# Nanobody design against a Micromonospora DUF552 domain-containing protein

Target sequence: MRVSPLEYQTATIDIVEALKQGRVVSIDFSAMQAYEAARLADFCNGLAVISGSWIFRMAENVIVITRES

Starting nanobody, numbered sequentially along the chain: QVQLVESGGGLVQTGGSLRLSCAASGRTFSIYNMGWFRQAPGKEREFVSSINWRRGKTFYANSVKGRFTISRDNAKNTVYLQMNSLKAEDTAVYYCAANNSPVILTSLPDDYDYWGQGTQVTVSS

A model of the two together, with the target as the first chain:
Amino acid sequence: MRVSPLEYQTATIDIVEALKQGRVVSIDFSAMQAYEAARLADFCNGLAVISGSWIFRMAENVIVITRES
Amino acid sequence: QVQLVESGGGLVQTGGSLRLSCAASGRTFSIYNMGWFRQAPGKEREFVSSINWRRGKTFYANSVKGRFTISRDNAKNTVYLQMNSLKAEDTAVYYCAANNSPVILTSLPDDYDYWGQGTQVTVSS
Repeated sequence: MRVSPLEYQTATIDIVEALKQGRVVSIDFSAMQAYEAARLADFCNGLAVISGSWIFRMAENVIVITRES
Repeated sequence: QVQLVESGGGLVQTGGSLRLSCAASGRTFSIYNMGWFRQAPGKEREFVSSINWRRGKTFYANSVKGRFTISRDNAKNTVYLQMNSLKAEDTAVYYCAANNSPVILTSLPDDYDYWGQGTQVTVSS
């Protein structure tokens, strides 16, 4: 699943639902304002810790989140 | 702080193998990830591979998948890079790097806090 969000709040819901379904989520922050991108990145870090997921940082504005199988 | 020392570089023919080592010393309890970058003359430093120390999760650049294997020995604070099926384009100085991110494996050099001095790998035909 690939997402290119514009705003923090809707992105968090979509990412959580995708991870609950066991999907790999690719997130491109480049369309977000810097503050919202930083906030979403922090959310993803916390989500990965509690959910046993890994974050692969592919580029400055791109991460991939996957659950450990 | 943390010191990283690479070893195992050298001259090898195309198709050959080398095993690189990176020994960490100092405040190693703060390290979560270690990895390898390489830099050929006239090129930017490029990501090769990384491994999370605690869980062993690995990350590879596409150019080395299937040929290179990263591994760890936590008792020795050492990370290894087994390089098989070497090609001329693998010629570079190989650098060990480390950071303290518990869940992020990253290909970006700026995300790494500690760097070694590098070891030369030369692949000749």

All structures and effects here come from comparing computed predictions of the interface, and none is measured.

## CDR2 and CDR3 along the target's Trp54 strand

Round 1 changes binder lysine 57 to isoleucine and threonine 106 to tryptophan, which is predicted to impair binding. In the starting design, Lys57 in CDR2 lies against target Trp54 and Phe56, while Thr106 in CDR3 only grazes target Arg57. The variant has no reliable modelled pose, so its contacts cannot show which swap does the harm. The starting design remains the template, the best design so far and the base for the next swaps.

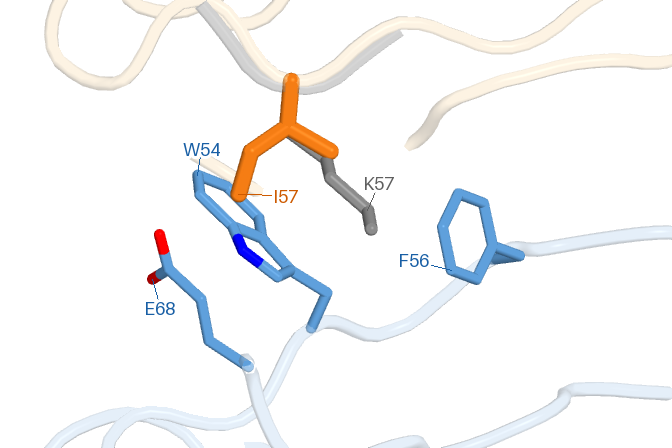
Lysine 57 to isoleucine, overlaid on the template's pose, with the old side chain in gray, the new one in orange and target Trp54, Phe56 and Glu68 in blue. The close-ups each come from a single predicted structure, whose polar contacts are dashed; the discussion ignores those that don't recur across predictions.

In round 2, the predicted effect of changing binder valine 103 to histidine and isoleucine 104 to threonine is that binding gets stronger. Val103 touches Ala48 and Val49 on the target's helix and makes a backbone hydrogen bond with target Ile55. His103 keeps that bond and the Val49 contact, and Thr104 rests on Ile55 as the isoleucine does. Elsewhere, binder Leu108 reaches target Glu60, while binder Arg55 loses its salt bridge to target Glu68. More polar side chains may suit a partly exposed strand edge, but neither swap can be credited alone. Both enter the template.

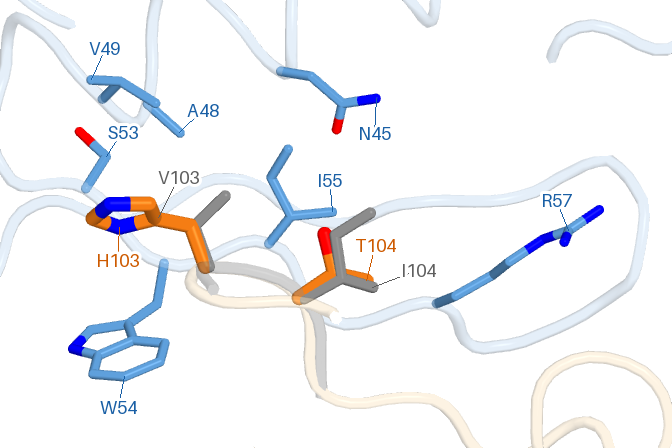
Valine 103 to histidine and isoleucine 104 to threonine, with target Ala48, Val49, Trp54 and Ile55 among the residues drawn.

Round 3 swaps binder phenylalanine 59 to aspartate and histidine 103 to asparagine, and is predicted to weaken binding to the target greatly. In the template, Phe59 sits against target Phe56 and Met58, and His103 against target Val49. The variant cannot be placed with confidence. A charged carboxylate is plausibly a poor partner for two hydrophobic side chains, though the smaller residue at 103 may also contribute. Neither swap is kept.

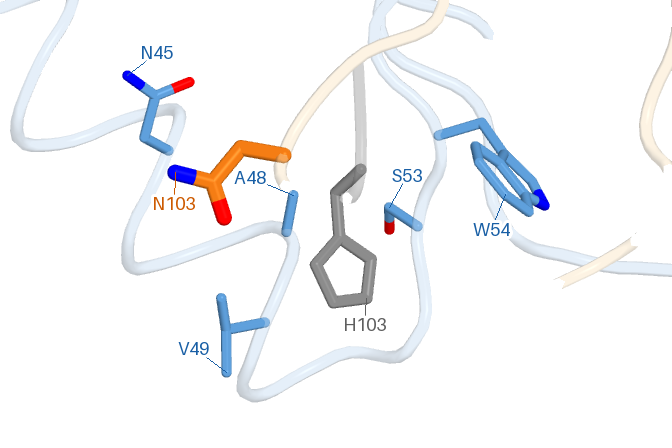
Histidine 103 to asparagine, overlaid on the template's pose near target Ala48, Val49, Ser53 and Trp54.

Changing binder arginine 55 to leucine and histidine 103 to valine in round 4 is expected to impair binding severely. The swaps replace the side chains that meet target Trp54 and Val49, respectively, and no dependable pose emerges. Valine is workable at 103 in the starting design, so the cost may lie in losing arginine, in pairing valine with Thr104, or in both. The template stands.

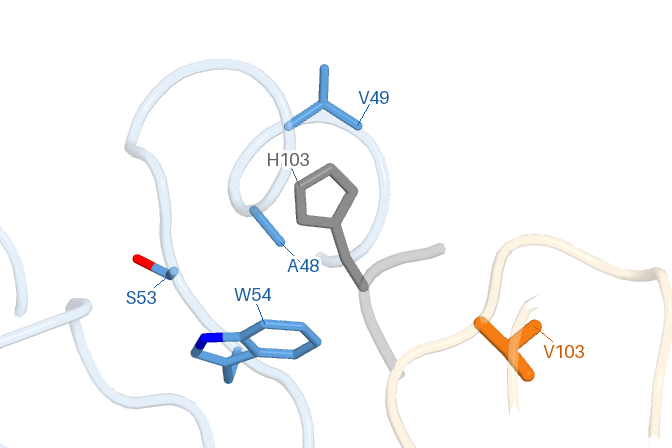
Histidine 103 to valine, set on the template's pose beside target Ala48, Val49, Ser53 and Trp54.

Round 5 takes binder phenylalanine 59 to threonine and threonine 104 to isoleucine, and the predicted effect is much weaker binding. The new contacts are too uncertain to describe. Isoleucine at 104 already fits against target Ile55 in the starting design, which casts more suspicion on position 59, where a small polar threonine could hardly cover target Phe56 and Met58 as a ring does. Both swaps are dropped.

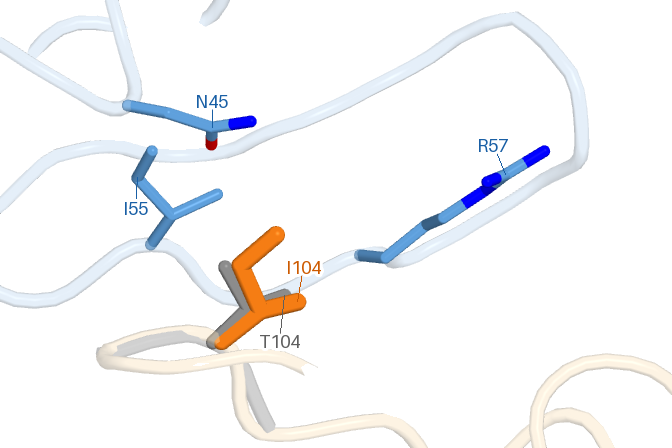
Threonine 104 to isoleucine, with target Asn45, Ile55 and Arg57.

## CDR2 beside target Trp54 and Glu68

In round 6, swapping binder lysine 57 to valine is expected to leave binding to the target about unchanged. Valine touches the same target rings as lysine, Trp54 and Phe56, and binder His103 gains a hydrogen bond to the backbone of target Ser53. This suggests that position 57 supplies nonpolar contact and that its positive charge is dispensable. With no clear gain, the template keeps lysine.

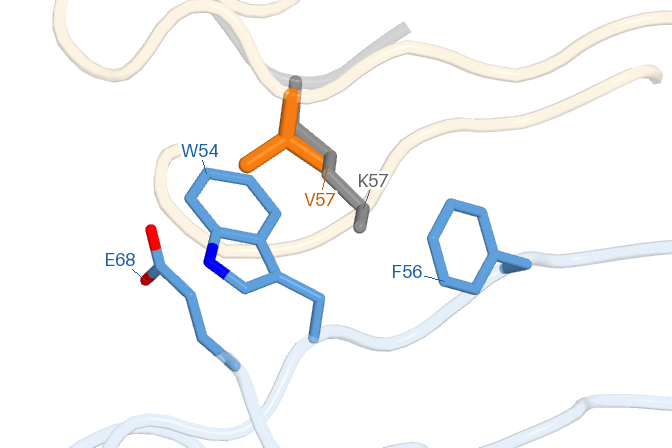
Lysine 57 to valine, with target Trp54, Phe56 and Glu68.

Round 7 changes binder arginine 55 to methionine, which is predicted to impair binding. Arg55 leans on target Trp54, whereas the methionine variant finds no convincing pose. Methionine is also long and flexible, so the missing guanidinium group is a reasonable explanation: its flat, positively charged surface suits both an aromatic ring and the nearby target Glu68. Arginine stays.

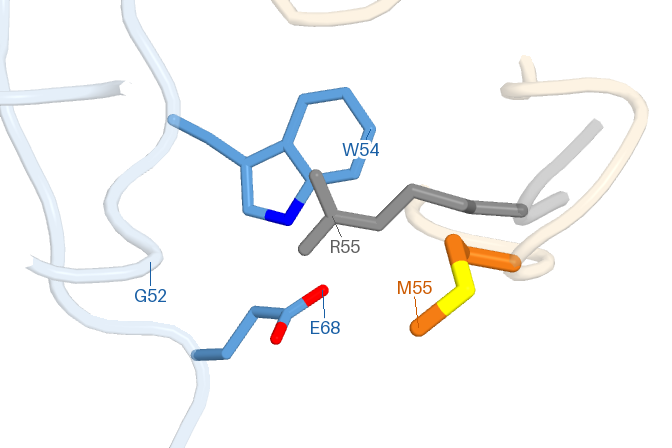
Arginine 55 to methionine, with target Gly52, Trp54 and Glu68.

## CDR3 between the target's helix and strand

The computed effect of round 8, binder threonine 104 to phenylalanine and threonine 106 to tryptophan, is that binding gets far weaker. Thr104 contacts target Ile55 and Thr106 brushes target Arg57, in the stretch where the two backbones pair. Two bulky rings could crowd that pairing, although the variant has no trustworthy pose to confirm it. The template retains both threonines.

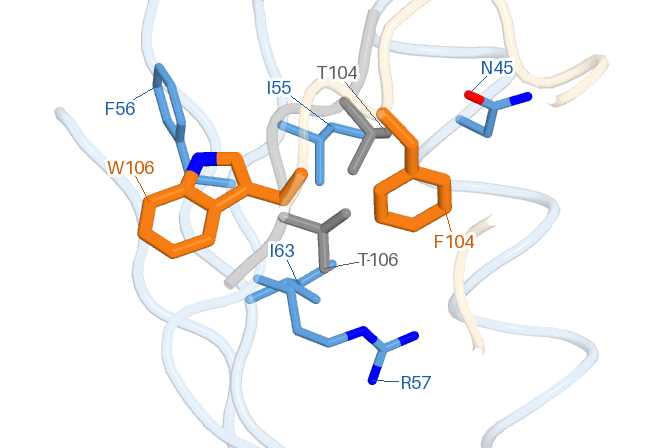
Threonine 104 to phenylalanine and threonine 106 to tryptophan, with target Asn45, Ile55, Phe56, Arg57 and Ile63.

Round 9 swaps binder serine 101 to glycine and histidine 103 to valine, and is predicted to weaken binding sharply. Ser101 has no lasting target contact, His103 lies on target Val49, and the variant's placement is unresolved. Glycine may loosen the loop. Valine at 103 also features in the loss in round 4, which hints that histidine matters, but each time another swap accompanies it. The template is unchanged.

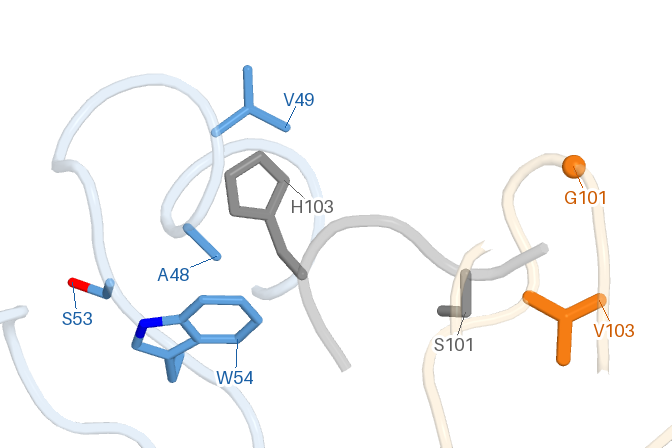
Serine 101 to glycine and histidine 103 to valine, overlaid on the template's pose with target Ala48, Val49, Ser53 and Trp54.

## CDR1 and CDR2 around the contact face

In round 10, changing binder tryptophan 53 to leucine and lysine 57 to valine is predicted to improve binding. Neither residue at 53 touches the target steadily, and Val57 preserves the contacts with target Trp54 and Phe56. Binder Arg55 regains its salt bridge with target Glu68, while His103 adds contact with target Trp54 and the bond to the Ser53 backbone seen in round 6. Since Val57 alone is about neutral, Leu53 appears to make the difference, alone or together with valine, perhaps by letting the loops settle. Both swaps join the template.

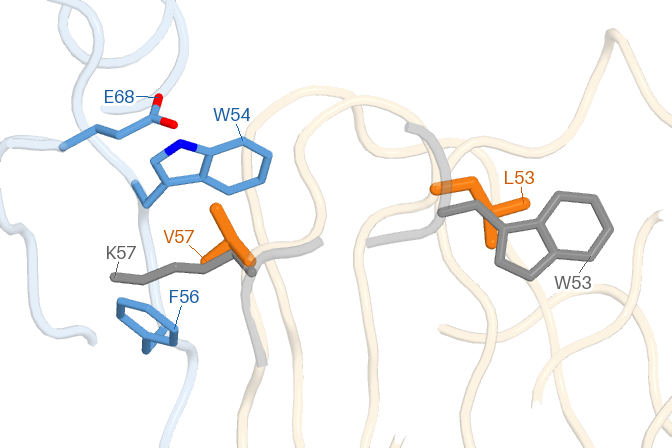
Tryptophan 53 to leucine and lysine 57 to valine, with target Trp54, Phe56 and Glu68.

Round 11 takes binder tyrosine 32 to aspartate, and the expected effect is stronger binding. This CDR1 position makes no steady target contact before or after, and no contact changes elsewhere, so the contacts do not explain the gain. An influence on loop shape or overall charge is possible. Asp32 is carried forward.

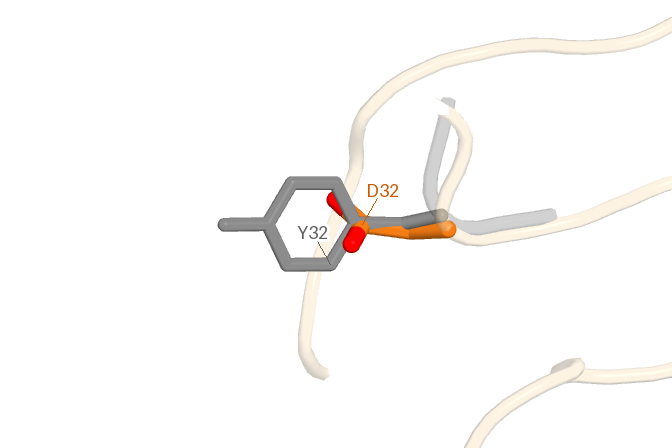
Tyrosine 32 to aspartate, with no target residue near enough to draw.

## The salt bridges and the paired strand

Round 12 changes binder arginine 55 to histidine and aspartate 111 to tyrosine, and is expected to weaken binding to the target greatly. In the template, Arg55 pairs with target Glu68 and touches Trp54, while Asp111 pairs with target Arg57. A shorter, mostly neutral histidine and an uncharged tyrosine would presumably give up both salt bridges. The variant lacks a reliable pose and is set aside.

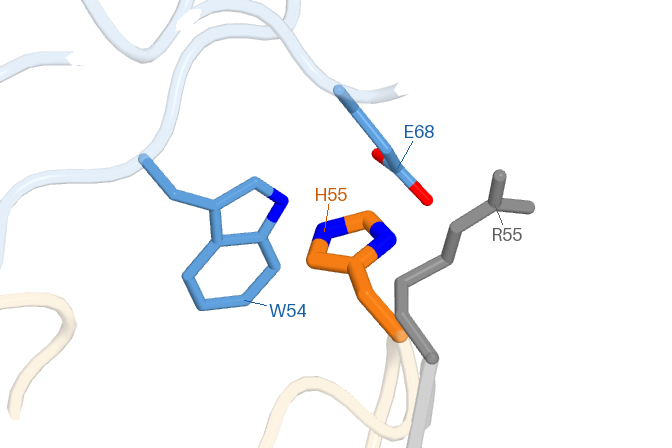
Arginine 55 to histidine, placed on the template's pose with target Trp54 and Glu68.

Swapping binder threonine 58 to proline and leucine 105 to phenylalanine in round 13 is predicted to impair binding severely. Phe105 keeps leucine's contacts with target Trp54 and Phe56 and its backbone bonds with Ile55 and Arg57, while Pro58 loses threonine's faint touch on Phe56. Binder Val57, Phe59 and His103 lose contact with target Phe56, Arg57 and Ala48, respectively. Binder Thr106 gains a bond to the target Arg57 backbone and Leu108 reaches target Met58, apparently without compensating. Proline may distort CDR2, or the larger ring may displace its neighbours. Neither is adopted.

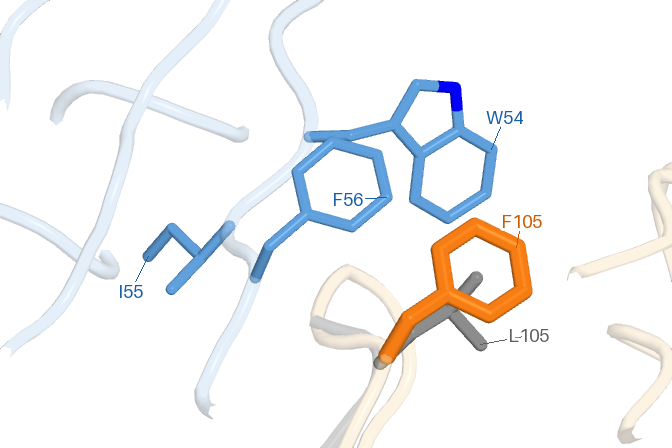
Leucine 105 to phenylalanine, with target Trp54, Ile55 and Phe56.

## The CDR3 loop around Pro102

In round 14, the modelled effect of changing binder proline 102 to phenylalanine and histidine 103 to tyrosine is that binding gets much weaker. Pro102 only skims target Trp54, but His103 by now nestles among target Ala48, Val49, Gly52 and Trp54 and bonds to the Ser53 backbone. The variant cannot be positioned with any certainty. Tyrosine may be too long for this niche, and removing proline may relax a useful bend. The template holds.

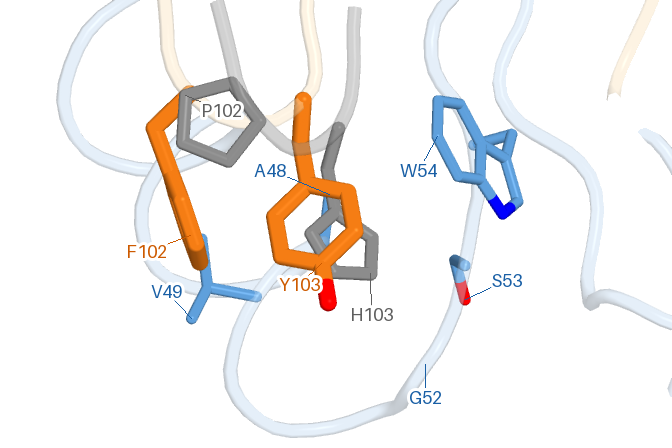
Proline 102 to phenylalanine and histidine 103 to tyrosine, overlaid on the template's pose with target Ala48, Val49, Gly52, Ser53 and Trp54.

Round 15 combines binder proline 102 to phenylalanine with aspartate 111 to serine, and is predicted to weaken binding by a wide margin. Again no dependable pose results. Serine cannot reproduce the salt bridge from Asp111 to target Arg57, and phenylalanine lacks proline's backbone constraint. Either could account for the loss, as neither position is changed alone. Both swaps are discarded.

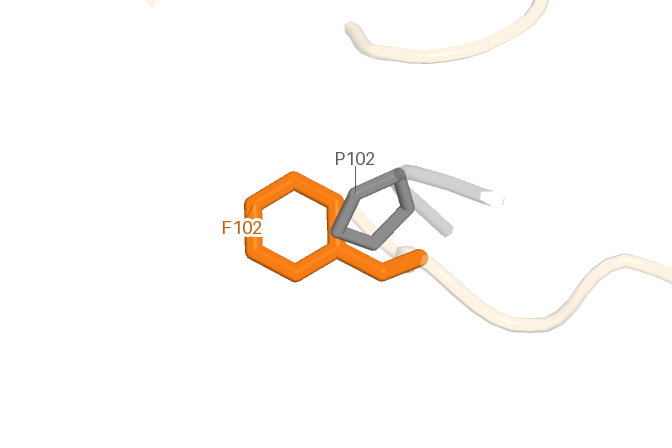
Proline 102 to phenylalanine, set on the template's pose, with no target residue within drawing range.

## Around target Arg57 and Met58

Round 16 changes binder asparagine 52 to glutamine and phenylalanine 59 to tyrosine, which is expected to impair binding greatly. Asn52 lies against target Trp54, and Phe59 now spans target Phe56, Arg57 and Met58. The swaps add just a methylene and a hydroxyl group, yet the modelled pose becomes unreliable, suggesting that at least one site has little tolerance for extra size or polarity. The template stays as it is.

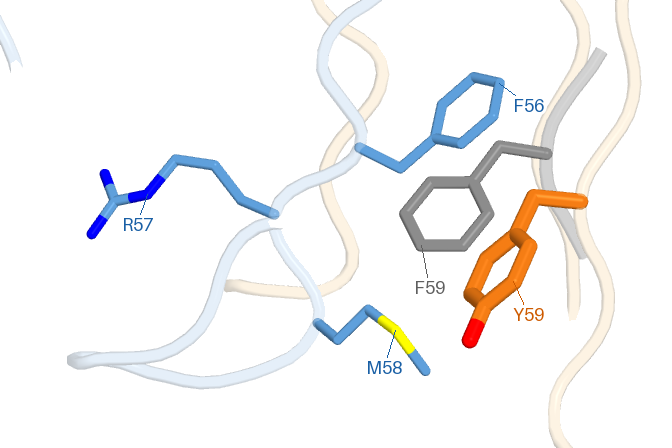
Phenylalanine 59 to tyrosine, with target Phe56, Arg57 and Met58.

The predicted effect of round 17, binder serine 107 to alanine, is that binding gets neither stronger nor weaker. The serine hydroxyl bonds to the backbone of target Arg57 and Met58. Alanine gives up those bonds but touches Met58 and keeps the main-chain bond with Arg57. The new contact may offset the loss, or the hydroxyl may add little. Serine is retained.

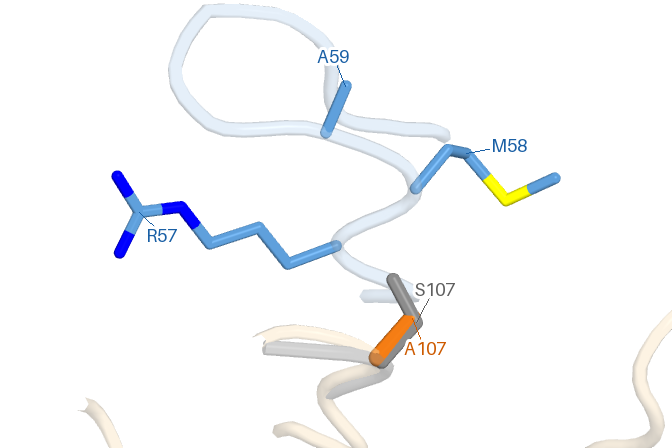
Serine 107 to alanine, with target Arg57, Met58 and Ala59.

In round 18, swapping binder threonine 106 to serine and serine 107 to alanine is expected to leave binding essentially unchanged. Ser106 grazes target Arg57 as threonine does, and Ala107 behaves as in round 17. Binder Phe59 loses contact with target Arg57, and His103 with target Gly52, at no evident cost. Small side chains seem sufficient here, and the template is kept.

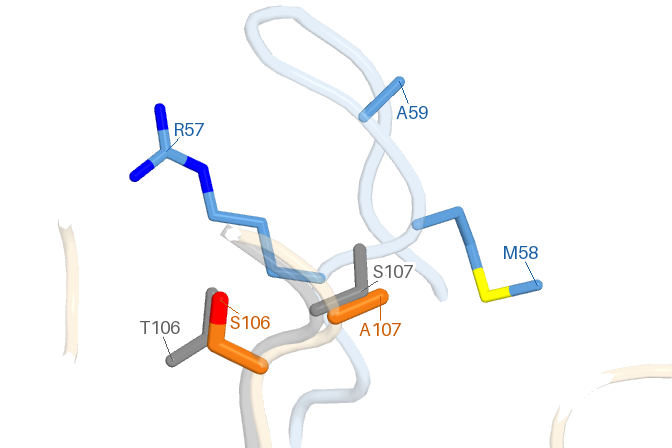
Threonine 106 to serine and serine 107 to alanine, with target Arg57, Met58 and Ala59.

## The whole interface

The best design overall is the template from round 11: QVQLVESGGGLVQTGGSLRLSCAASGRTFSIDNMGWFRQAPGKEREFVSSINLRRGVTFYANSVKGRFTISRDNAKNTVYLQMNSLKAEDTAVYYCAANNSPHTLTSLPDDYDYWGQGTQVTVSS

It carries Asp32, Leu53, Val57, His103 and Thr104. Its predicted binding is far better than that of the starting design, and confidence in the modelled interface is moderate.

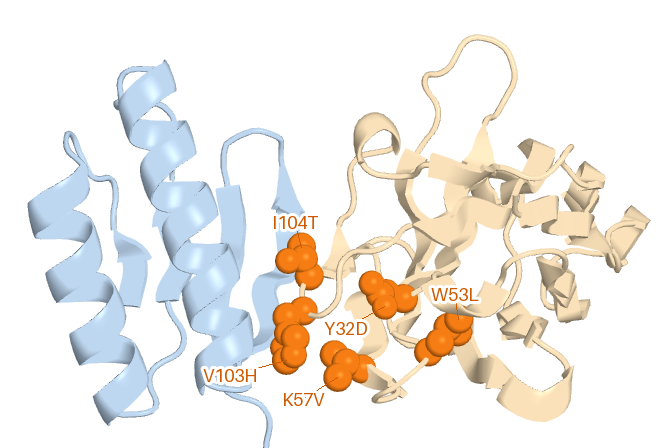
The final complex, with the target in pale blue, the binder in pale orange and the side chains that differ from the start as orange spheres.

The predictions favor a binder whose CDR3 pairs with the target's strand, using the backbone of positions 103, 105 and 107 to bond with target Ile55 and Arg57. Along that stretch they favor histidine at 103 against the helix together with threonine at 104, leucine at 105, and small residues at 106 and 107. Binder Leu108 extends the contact to target Ala59 and Glu60.

In CDR2, the favored arrangement covers target Trp54, Phe56 and Met58 with asparagine at 52, valine or the lysine stem at 57, and phenylalanine at 59. Binder Arg55 and Asp111 supply charges opposite to target Glu68 and Arg57. Positions without steady contact matter too, with aspartate preferred at 32 and leucine at 53 alongside Val57.

The predictions argue against replacing Arg55. They also disfavor polar residues at 59, large aromatics from 102 to 106, proline at 58 and loss of the charge at 111, though these cautions rest on paired swaps whose separate effects are unknown.